# An antibody Fv at the surface of a halobacterial AbrB-family protein

The target is an AbrB/MazE/SpoVT family DNA-binding domain-containing protein from Halobacteria, and the sequence may cover just one domain.

Target: MTNRIKQSGNGLALQITKPARTAGLVEEDEEGNPKERADIRVFAFDGLLLLLDADRVDDDDVAELAATAARDTSSLHRVMDASIQIAGNGYQVQLPPAEDAGFRVGDQPACTTAPNMLVLATRDTERLASDLETIRHEQLVEANSGG

Starting Fv: VH: QVQLVQSGAEVKKPGASVKVSCKASGYTFTRSGISWVRQAPGQGLEWMGVIYSIGVTEYAQKLQGRVTMTTDTSTSTAYMELRSLRSDDTAVYYCARGSFMKMDVWGQGTTVTVSS VL: DIQMTQSPSSLSASVGDRVTITCRASEDIYTYLSWYQQKPGKAPKLLIYAADSLHTGVPSRFSGSGSGTDFTLTISSLQPEDFATYYCQQYAYLVTFGQGTKLEIK

Co-folded model of the target and the binder:
């Protein structure tokens, strides 16, 4: 699901309701009410934002994902922490580094998910987003086999 | 029983450098970043920067060019080196596990005194 | 740089009092604010992150609120061990601490 990036204060925000559920970044009770929301680490690259659950993705897995993105984009502008906010019946995230990555108000980034991960991409970085998805799934297979 | 244990107090002259160590135990060192925060006598907290085990750093703008943060994952130890010391660098230097949002475990602090 | 201004700089209160400390950011920092407690000669301790999320092991008498530029730390019923200096800290644009609020026994 692709929503438009909007202005929020001096920064940018994006509604991420469906991808946050799909990636397991939010937990809801049996009635669909919000229960838990992941603490998010954000990496900003040219044309790509990598959002990872800070508590569930090990640093070694983070290193592989971030290094792949840094190599393919030849960039890393900023690392920060963010929170998922409840917004009406859904979820949003405020992403100050989105401008560093080249995103603007009104853009509709491609949104790719994997467990504990969300990737926002432009047309130029959609293949990288797909590669990161594959890598994340491979990391989970390796974790289950005991490495 | 996560612990961060820092190196001992240092007395330095202006123009010298200091390197403070921070040894982590009780958790997987590579799972979290290490932040550095200092506190001058009678003053508030001042963030210096953060290093992640993947080698990524962010430094406070005013310290850019004078500070270097590194890690040695084989010994679970983080280091902060501050160069070209001035008297206003006199402070207690803390390391903390975590980064921006949650610096959740802190070392005991290392007093660095810079005086002629 | 984001400036963080705490109010008051110090205050005196009695055990059992409700205490409110405020923190103002010079720019919108959303909910990206944490609160720390520091006792003399000790390292800071994390109390609250993301404006209102209580860190594990912190007593429920501590609470945080706010978004945007104005934030509040509340202690609902002050205990003897709560006399300390309190710092807010933003993380929307690197990290900046407030100047601190010293809470003393009346």
């Amino acid at each position: 699901m692709t929503n438009r990036i909007k202005q929020s204060g001096n920064g940018l925000a994006l509604q991420i309701t469906k991808p946050a559920r799909t990636a397991g970044l939010v937990e809801e009770d049996e009635e669909g009410n919000p229960k838990e929301r992941a603490d998010i680490r954000v990496f900003a690259f040219d044309g790509l934002l990598l959002l990872l659950d800070a508590d569930r993705v090990d640093d070694d897995d983070v290193a592989e994902l971030a290094a792949t993105a840094a190599r393919d984009t030849s960039s890393l502008h900023r690392v920060m922490d963010a929170s998922i906010q409840i917004a009406g019946n859904g979820y949003q995230v405020q992403l100050p580094p989105a401008e560093d990555a080249g995103f603007r108000v009104g853009d509709q980034p491609a949104c790719t998910t994997a467990p504990n991960m969300l990737v926002l991409a432009t047309r130029d970085t959609e293949r990288l987003a797909s590669d990161l998805e594959t890598i994340r799934h491979e990391q989970l297979v390796e974790a289950n086999s005991g490495g | 029983q996560v612990q961060l244990v820092q190196s001992g107090a240092e007395v330095k002259k202006p123009g010298a450098s200091v390197k403070v160590s921070c040894k982590a135990s009780g958790y997987t060192f590579t799972r979290s970043g290490i932040s550095w925060v200092r506190q001058a006598p009678g003053q508030g907290l001042e963030w210096m920067g953060v290093i992640y085990s993947i080698g990524v750093t962010e430094y406070a703008q005013k310290l850019q060019g004078r500070v270097t943060m590194t890690t040695d994952t084989s010994t679970s130890t983080a280091y902060m080196e501050l160069r070209s010391l001035r008297s206003d660098d006199t402070a207690v230097y803390y390391c903390a596990r975590g980064s921006f949002m949650k610096m959740d475990v802190w070392g005991q602090g290392t007093t660095v005194t810079v005086s002629s | 740089d984001i400036q963080m201004t705490q109010s008051p700089s110090s205050l005196s209160a009695s055990v059992g009092d409700r205490v409110t400390i405020t923190c103002r950011a010079s720019e919108d920092i959303y909910t990206y604010l944490s609160w720390y407690q520091q006792k003399p000669g000790k390292a800071p301790k994390l109390l609250i992150y993301a404006a209102d999320s209580l860190h594990t092991g912190v007593p429920s008498r501590f609470s945080g609120s706010g978004s945007g530029t104005d934030f509040t730390l509340t202690i609902s019923s002050l205990q003897p061990e709560d006399f300390a200096t309190y710092y807010c800290q933003q993380y929307a644009y690197l990290v900046t601490f407030g100047q601190g609020t010293k809470l003393e026994i009346k």

Residues are numbered sequentially along each chain, not by an antibody scheme. Binder residues carry the prefix VH or VL, and all others belong to the target.

## The site

The site centers on a target strand running through Arg78, Val79, Met80, Asp81 and Ala82, where CDR-H3 sits. VH also reaches Leu76, Ala63 and an acidic patch that includes Asp39, Asp55 and Asp58. VL covers Gln94, Pro96 and the turn around Gly9.

Every structure here is computed, and each effect on binding is a judgment drawn from a model's assessment of the interface, not a measurement. Each design is compared with the current lead, initially the starting Fv.

## CDR-H1 and the VL loops

The first design swaps VH Gly33 to Asn, VL Thr31 to Ser and VL Tyr93 to Phe, and it ranks far worse. In the current lead, VH Gly33 has no steady contact, VL Thr31 grazes Ser83, Gln85 and Gln94, and VL Tyr93 rests on Pro96. The variant cannot be placed reliably on the target, so its contacts are unknown. Adding a side chain at a glycine can crowd a loop, but no swap is isolated here.

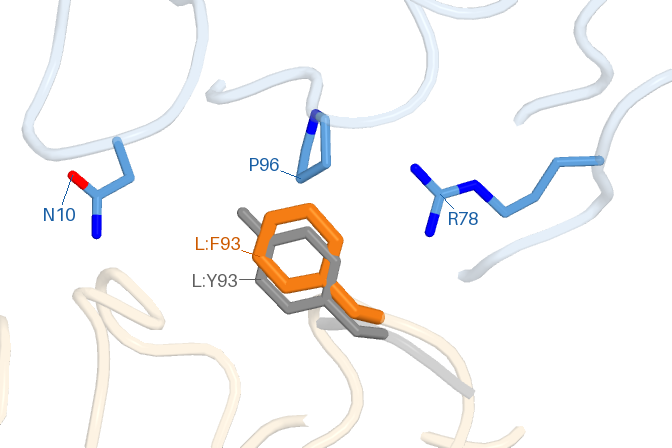
VL Tyr93 to Phe near Asn10, Arg78 and Pro96, with the old side chain gray, the new one orange and target residues blue. Each close-up shows one of several predicted models, with close polar atoms joined by dashes; the text goes by what most predictions agree on, which may be fewer bonds.

Pairing VL Asp28 to Tyr with VL Tyr93 to Phe is predicted to be very damaging. VL Asp28 lies against Gly9, where a large ring may be hard to fit, and the second swap removes a hydroxyl from the ring on Pro96. Again no dependable pose emerges. VL Phe93 is common to both designs so far, which makes it a suspect without establishing it as the cause.

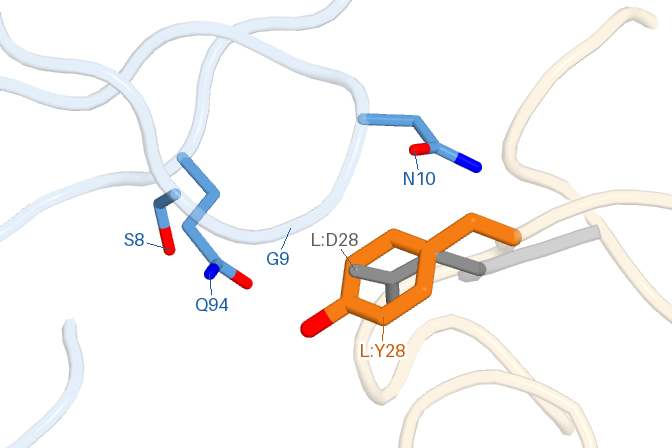
VL Asp28 to Tyr beside Ser8, Gly9, Asn10 and Gln94.

With VH Arg31 to Tyr, VH Gly33 to His and VH Met101 to Lys, predicted binding is sharply reduced. VH Arg31 in the current lead forms a salt bridge with Asp58 and a hydrogen bond to the Asp55 backbone, while VH Met101 lies against Asp81 and Ala82. The swaps remove one charge, add another at a packing position and put a ring at the glycine. The resulting pose is too uncertain to show which matters.

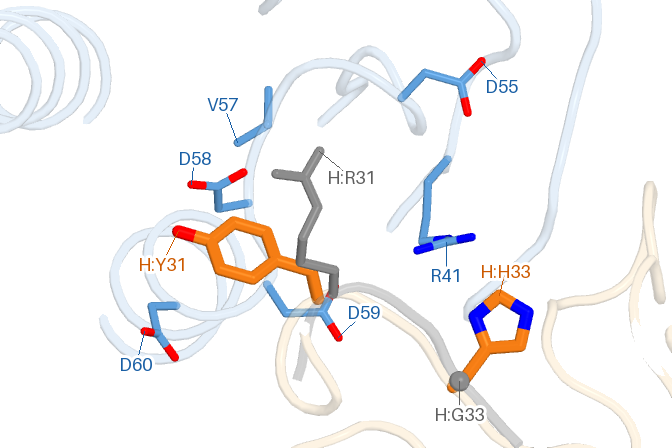
VH Arg31 to Tyr and VH Gly33 to His, overlaid on the earlier design's pose, near Arg41, Asp55, Asp58 and Asp59.

A design combining VH Thr30 to Ala, VL Tyr30 to Phe and VL Tyr93 to Asn ranks worse. VL Phe30 still packs against Gln94 and Pro96 but, lacking a hydroxyl, loses the hydrogen bond to the Gly11 backbone. VL Asn93 trades packing on Pro96 for a hydrogen bond to Arg78, and VH Ala30 gives up a faint contact with Asp59. The new bond apparently does not repay these combined losses.

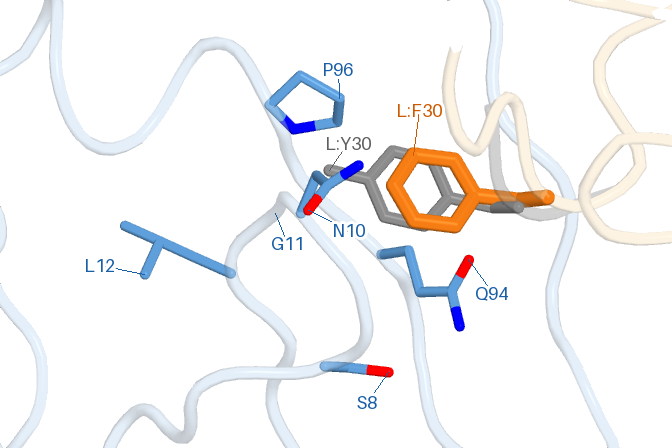
VL Tyr30 to Phe among Asn10, Gly11, Gln94 and Pro96.

## CDR-H3 and the target's aspartates

Swapping VH Phe100 to His and VH Met101 to Glu is expected to reduce affinity greatly. VH Phe100 covers Val79, Met80 and Asp81, and VH Met101 both packs on Asp81 and bonds to it through its backbone. The variant has no trustworthy pose. Repulsion between the new glutamate and Asp81 is a plausible cause, though the histidine may contribute.

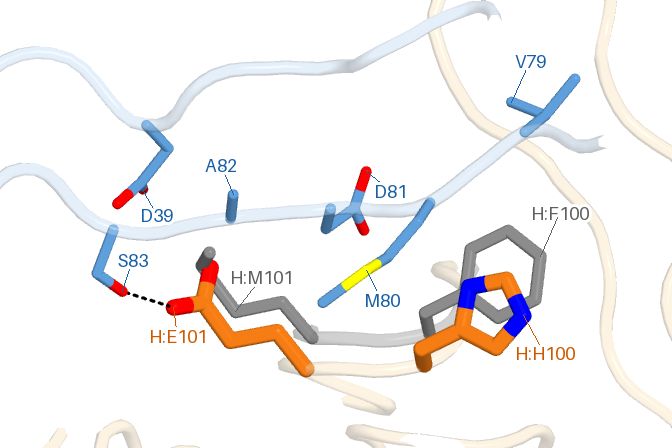
VH Phe100 to His and VH Met101 to Glu near Asp39, Val79, Met80, Asp81 and Ala82.

VH Lys102 to Met, together with VL Tyr49 to Leu, is predicted to bind far worse. Both original residues face Asp39: the lysine forms a salt bridge, and the framework tyrosine just brushes it. No clear pose is found for the variant, but two nonpolar replacements would probably leave that carboxylate without a polar partner.

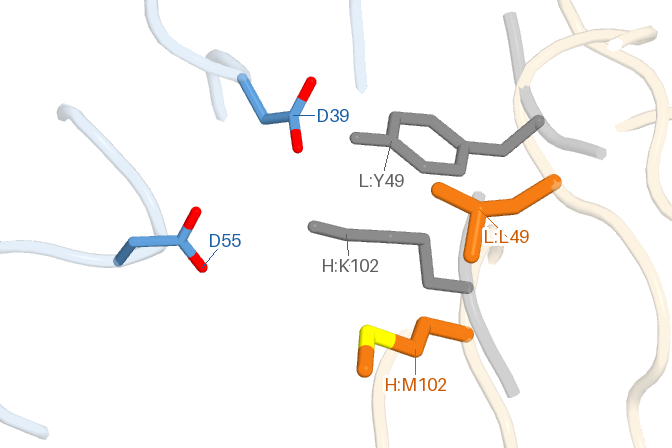
VH Lys102 to Met and VL Tyr49 to Leu near Asp39 and Asp55.

## CDR-H2 and CDR-L3 along the central strand

The design with VH Phe29 to Tyr and VH Val56 to Tyr ranks better and becomes the current lead. VH Val56 reaches only Leu76, whereas the tyrosine spreads across Leu76, Arg78 and Val79. A flat ring suits both aliphatic side chains and the long stem of an arginine. VH position 29 has no steady contact before or after, so VH Tyr56 is the likelier contributor, although the swaps are not tested apart.

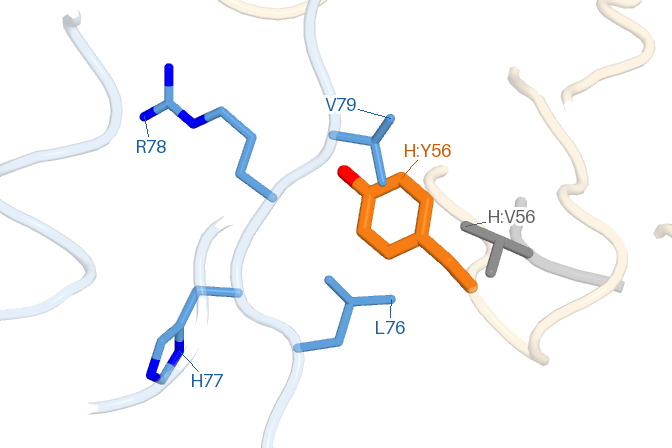
VH Val56 to Tyr alongside Leu76, His77, Arg78 and Val79.

On its own, VL Ala92 to Ile ranks far worse. The alanine lightly touches Arg78, Met80 and Pro96. Isoleucine packs against Pro96, and VL Tyr30 gains a hydrogen bond to the Ser8 backbone. These contacts do not explain the drop, but the side chain may be too large for its surroundings.

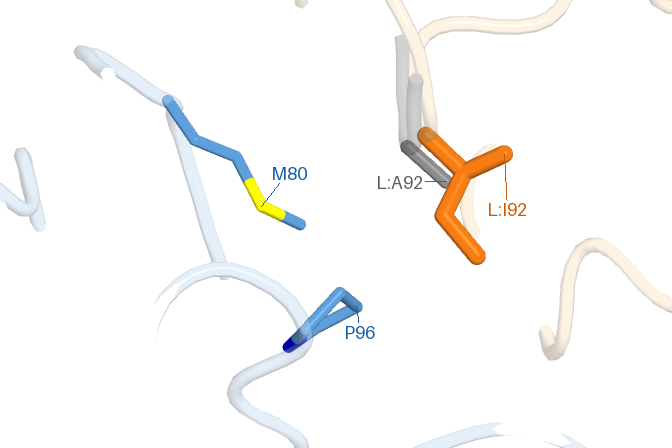
VL Ala92 to Ile next to Met80 and Pro96.

Predicted binding falls steeply with VH Tyr56 to Arg and VL Asp28 to Lys. The first swap replaces the ring on Leu76, Arg78 and Val79 with a positive charge that could repel Arg78. The second reverses a charge that only skims Ser8, Gly9 and Asn10. With the pose unresolved, neither can be singled out.

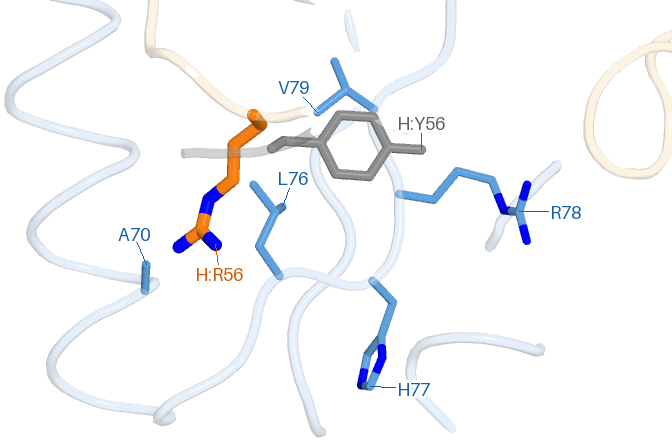
VH Tyr56 to Arg near Ala70, Leu76, His77, Arg78 and Val79.

VL Ala92 to Met is also predicted to be highly damaging. The alanine's light contacts give way to a complex with no reliable arrangement. Since flexible methionine and branched isoleucine each fare badly as single swaps, limited room near Pro96 is a reasonable inference.

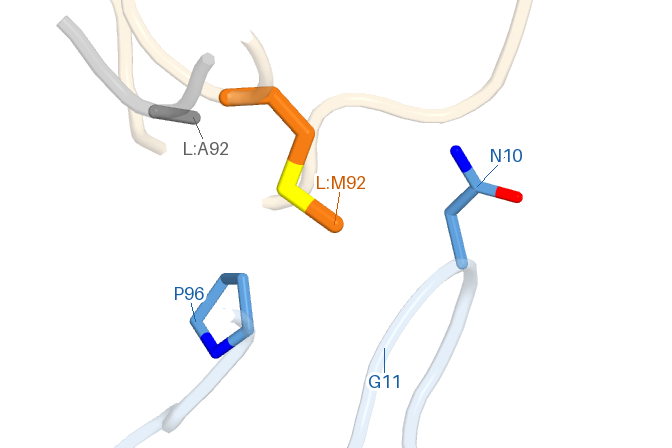
VL Ala92 to Met near Asn10, Gly11 and Pro96.

## Across the VH and VL loops

VH Arg31 to Asn is expected to enhance affinity, and this design takes over as the current lead. The arginine's starting salt bridge is already absent from the lead it is compared with, where it has no steady contact. The shorter, neutral asparagine settles against Ala63 on the target's helix. Elsewhere, VL Glu27 gains a hydrogen bond to Asn10 and VL Tyr49 gains one to Asp39, so the benefit may partly reflect a small shift of the whole Fv.

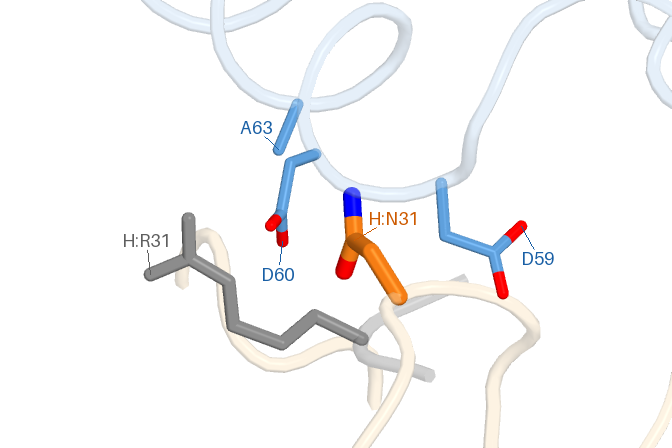
VH Arg31 to Asn beside Asp59, Asp60 and Ala63.

Together, VH Phe100 to Lys, VL Ala92 to Val and VL Leu94 to Thr are predicted to be advantageous, and all three pass into the current lead. VH Lys100 gives up the ring's packing on Val79 and Met80 but hydrogen-bonds to the Val79 backbone, and its own backbone still bonds to Asp81. A positive charge plausibly suits this acidic neighborhood. VL Val92 packs on Pro96, losing the backbone bond to Arg78 that the alanine has in the preceding lead. Being smaller than isoleucine or methionine, valine may just fit. VL Thr94 drops a slight contact with Arg78.

The neighbors adjust too. VH Tyr56 moves a hydrogen bond from the backbone of Val79 to that of His77, and VH Ile54 leaves Leu76. VL Tyr30 replaces VL Glu27 as the partner of Asn10 and adds packing on Leu95. The credit belongs to the combination.

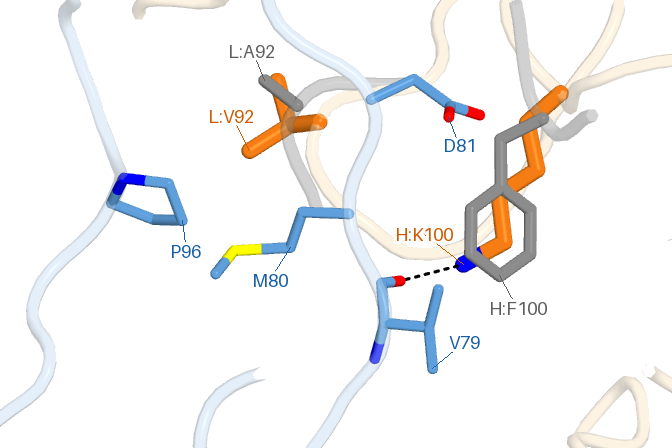
VH Phe100 to Lys and VL Ala92 to Val with Val79, Met80, Asp81 and Pro96.

After VH Tyr27 to Asp, predicted binding is essentially unchanged, and the current lead stays. Neither residue makes a steady target contact, which is probably why such a large chemical change is tolerated.

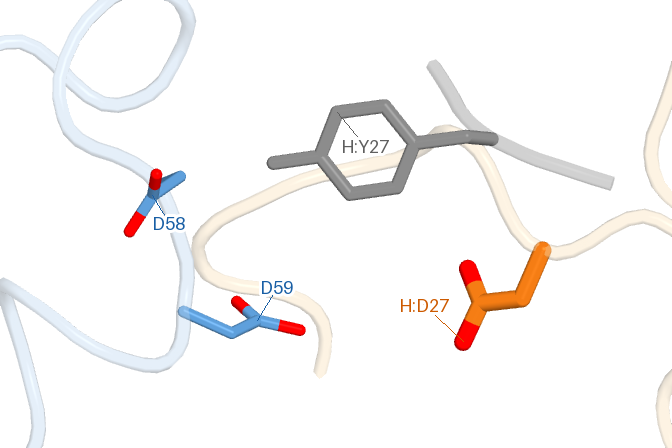
VH Tyr27 to Asp with Asp58 and Asp59.

VL Ala50 to Tyr ranks far worse. The alanine only grazes Ser83, and the tyrosine packs against it, but VL Tyr32 loses its own contact there. VL Tyr30 also lets go of Asn10 and Leu95, bonding to the Gly11 backbone instead. The added ring seems to gain its contact by displacing CDR-L1.

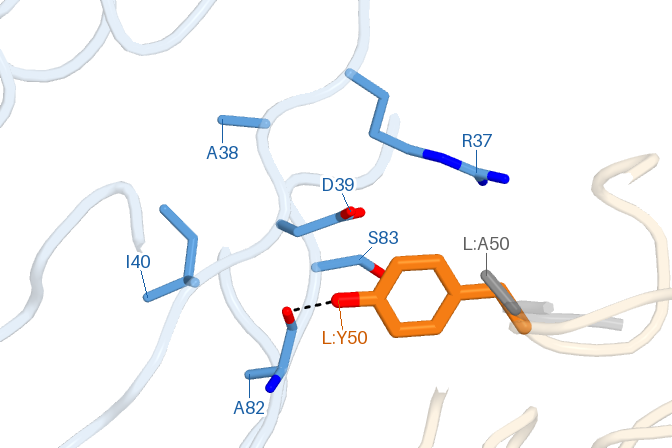
VL Ala50 to Tyr near Arg37, Asp39, Ala82 and Ser83.

## The whole interface

The best design carries VH Tyr29, Asn31, Tyr56 and Lys100 with VL Val92 and Thr94. It ranks far better than the start, and its interface is predicted with confidence.

Final Fv: VH: QVQLVQSGAEVKKPGASVKVSCKASGYTYTNSGISWVRQAPGQGLEWMGVIYSIGYTEYAQKLQGRVTMTTDTSTSTAYMELRSLRSDDTAVYYCARGSKMKMDVWGQGTTVTVSS VL: DIQMTQSPSSLSASVGDRVTITCRASEDIYTYLSWYQQKPGKAPKLLIYAADSLHTGVPSRFSGSGSGTDFTLTISSLQPEDFATYYCQQYVYTVTFGQGTKLEIK

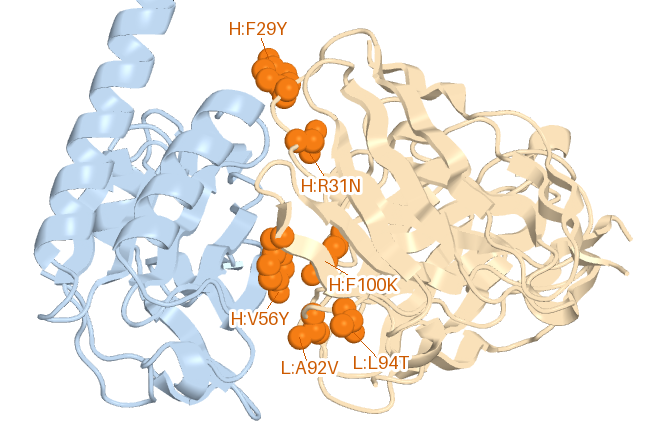
The final complex, with the target pale blue, the binder pale orange and side chains that differ from the start as orange spheres.

The predictions favor a binder that holds the central strand through both packing and hydrogen bonds. That means an aromatic VH Tyr56 across Leu76, Arg78 and Val79, with VH Lys100 and VH Met101 bonding to Asp81 through their backbones. Positive side chains meet the acidic patch: VH Arg97 pairs with Asp59, and VH Lys102 with Asp39 and Asp55. At VH position 31, asparagine is preferred to arginine, although its contact with Ala63 does not persist in the final model, where VH Ile54 covers Ala63 and Ala66.

Around Gln94 and Pro96, the favored arrangement keeps VL Tyr30 and VL Tyr32, which both pack and hydrogen-bond, with VL Tyr93 against Arg78 and small residues at VL positions 50 and 92. The clearest swaps to avoid, each tested alone, are tyrosine at VL position 50 and isoleucine or methionine at VL position 92. Evidence from combined swaps also cautions against enlarging VH Gly33, replacing VL Tyr93, putting a charge at VH position 101 or 56, and neutralizing VH Lys102.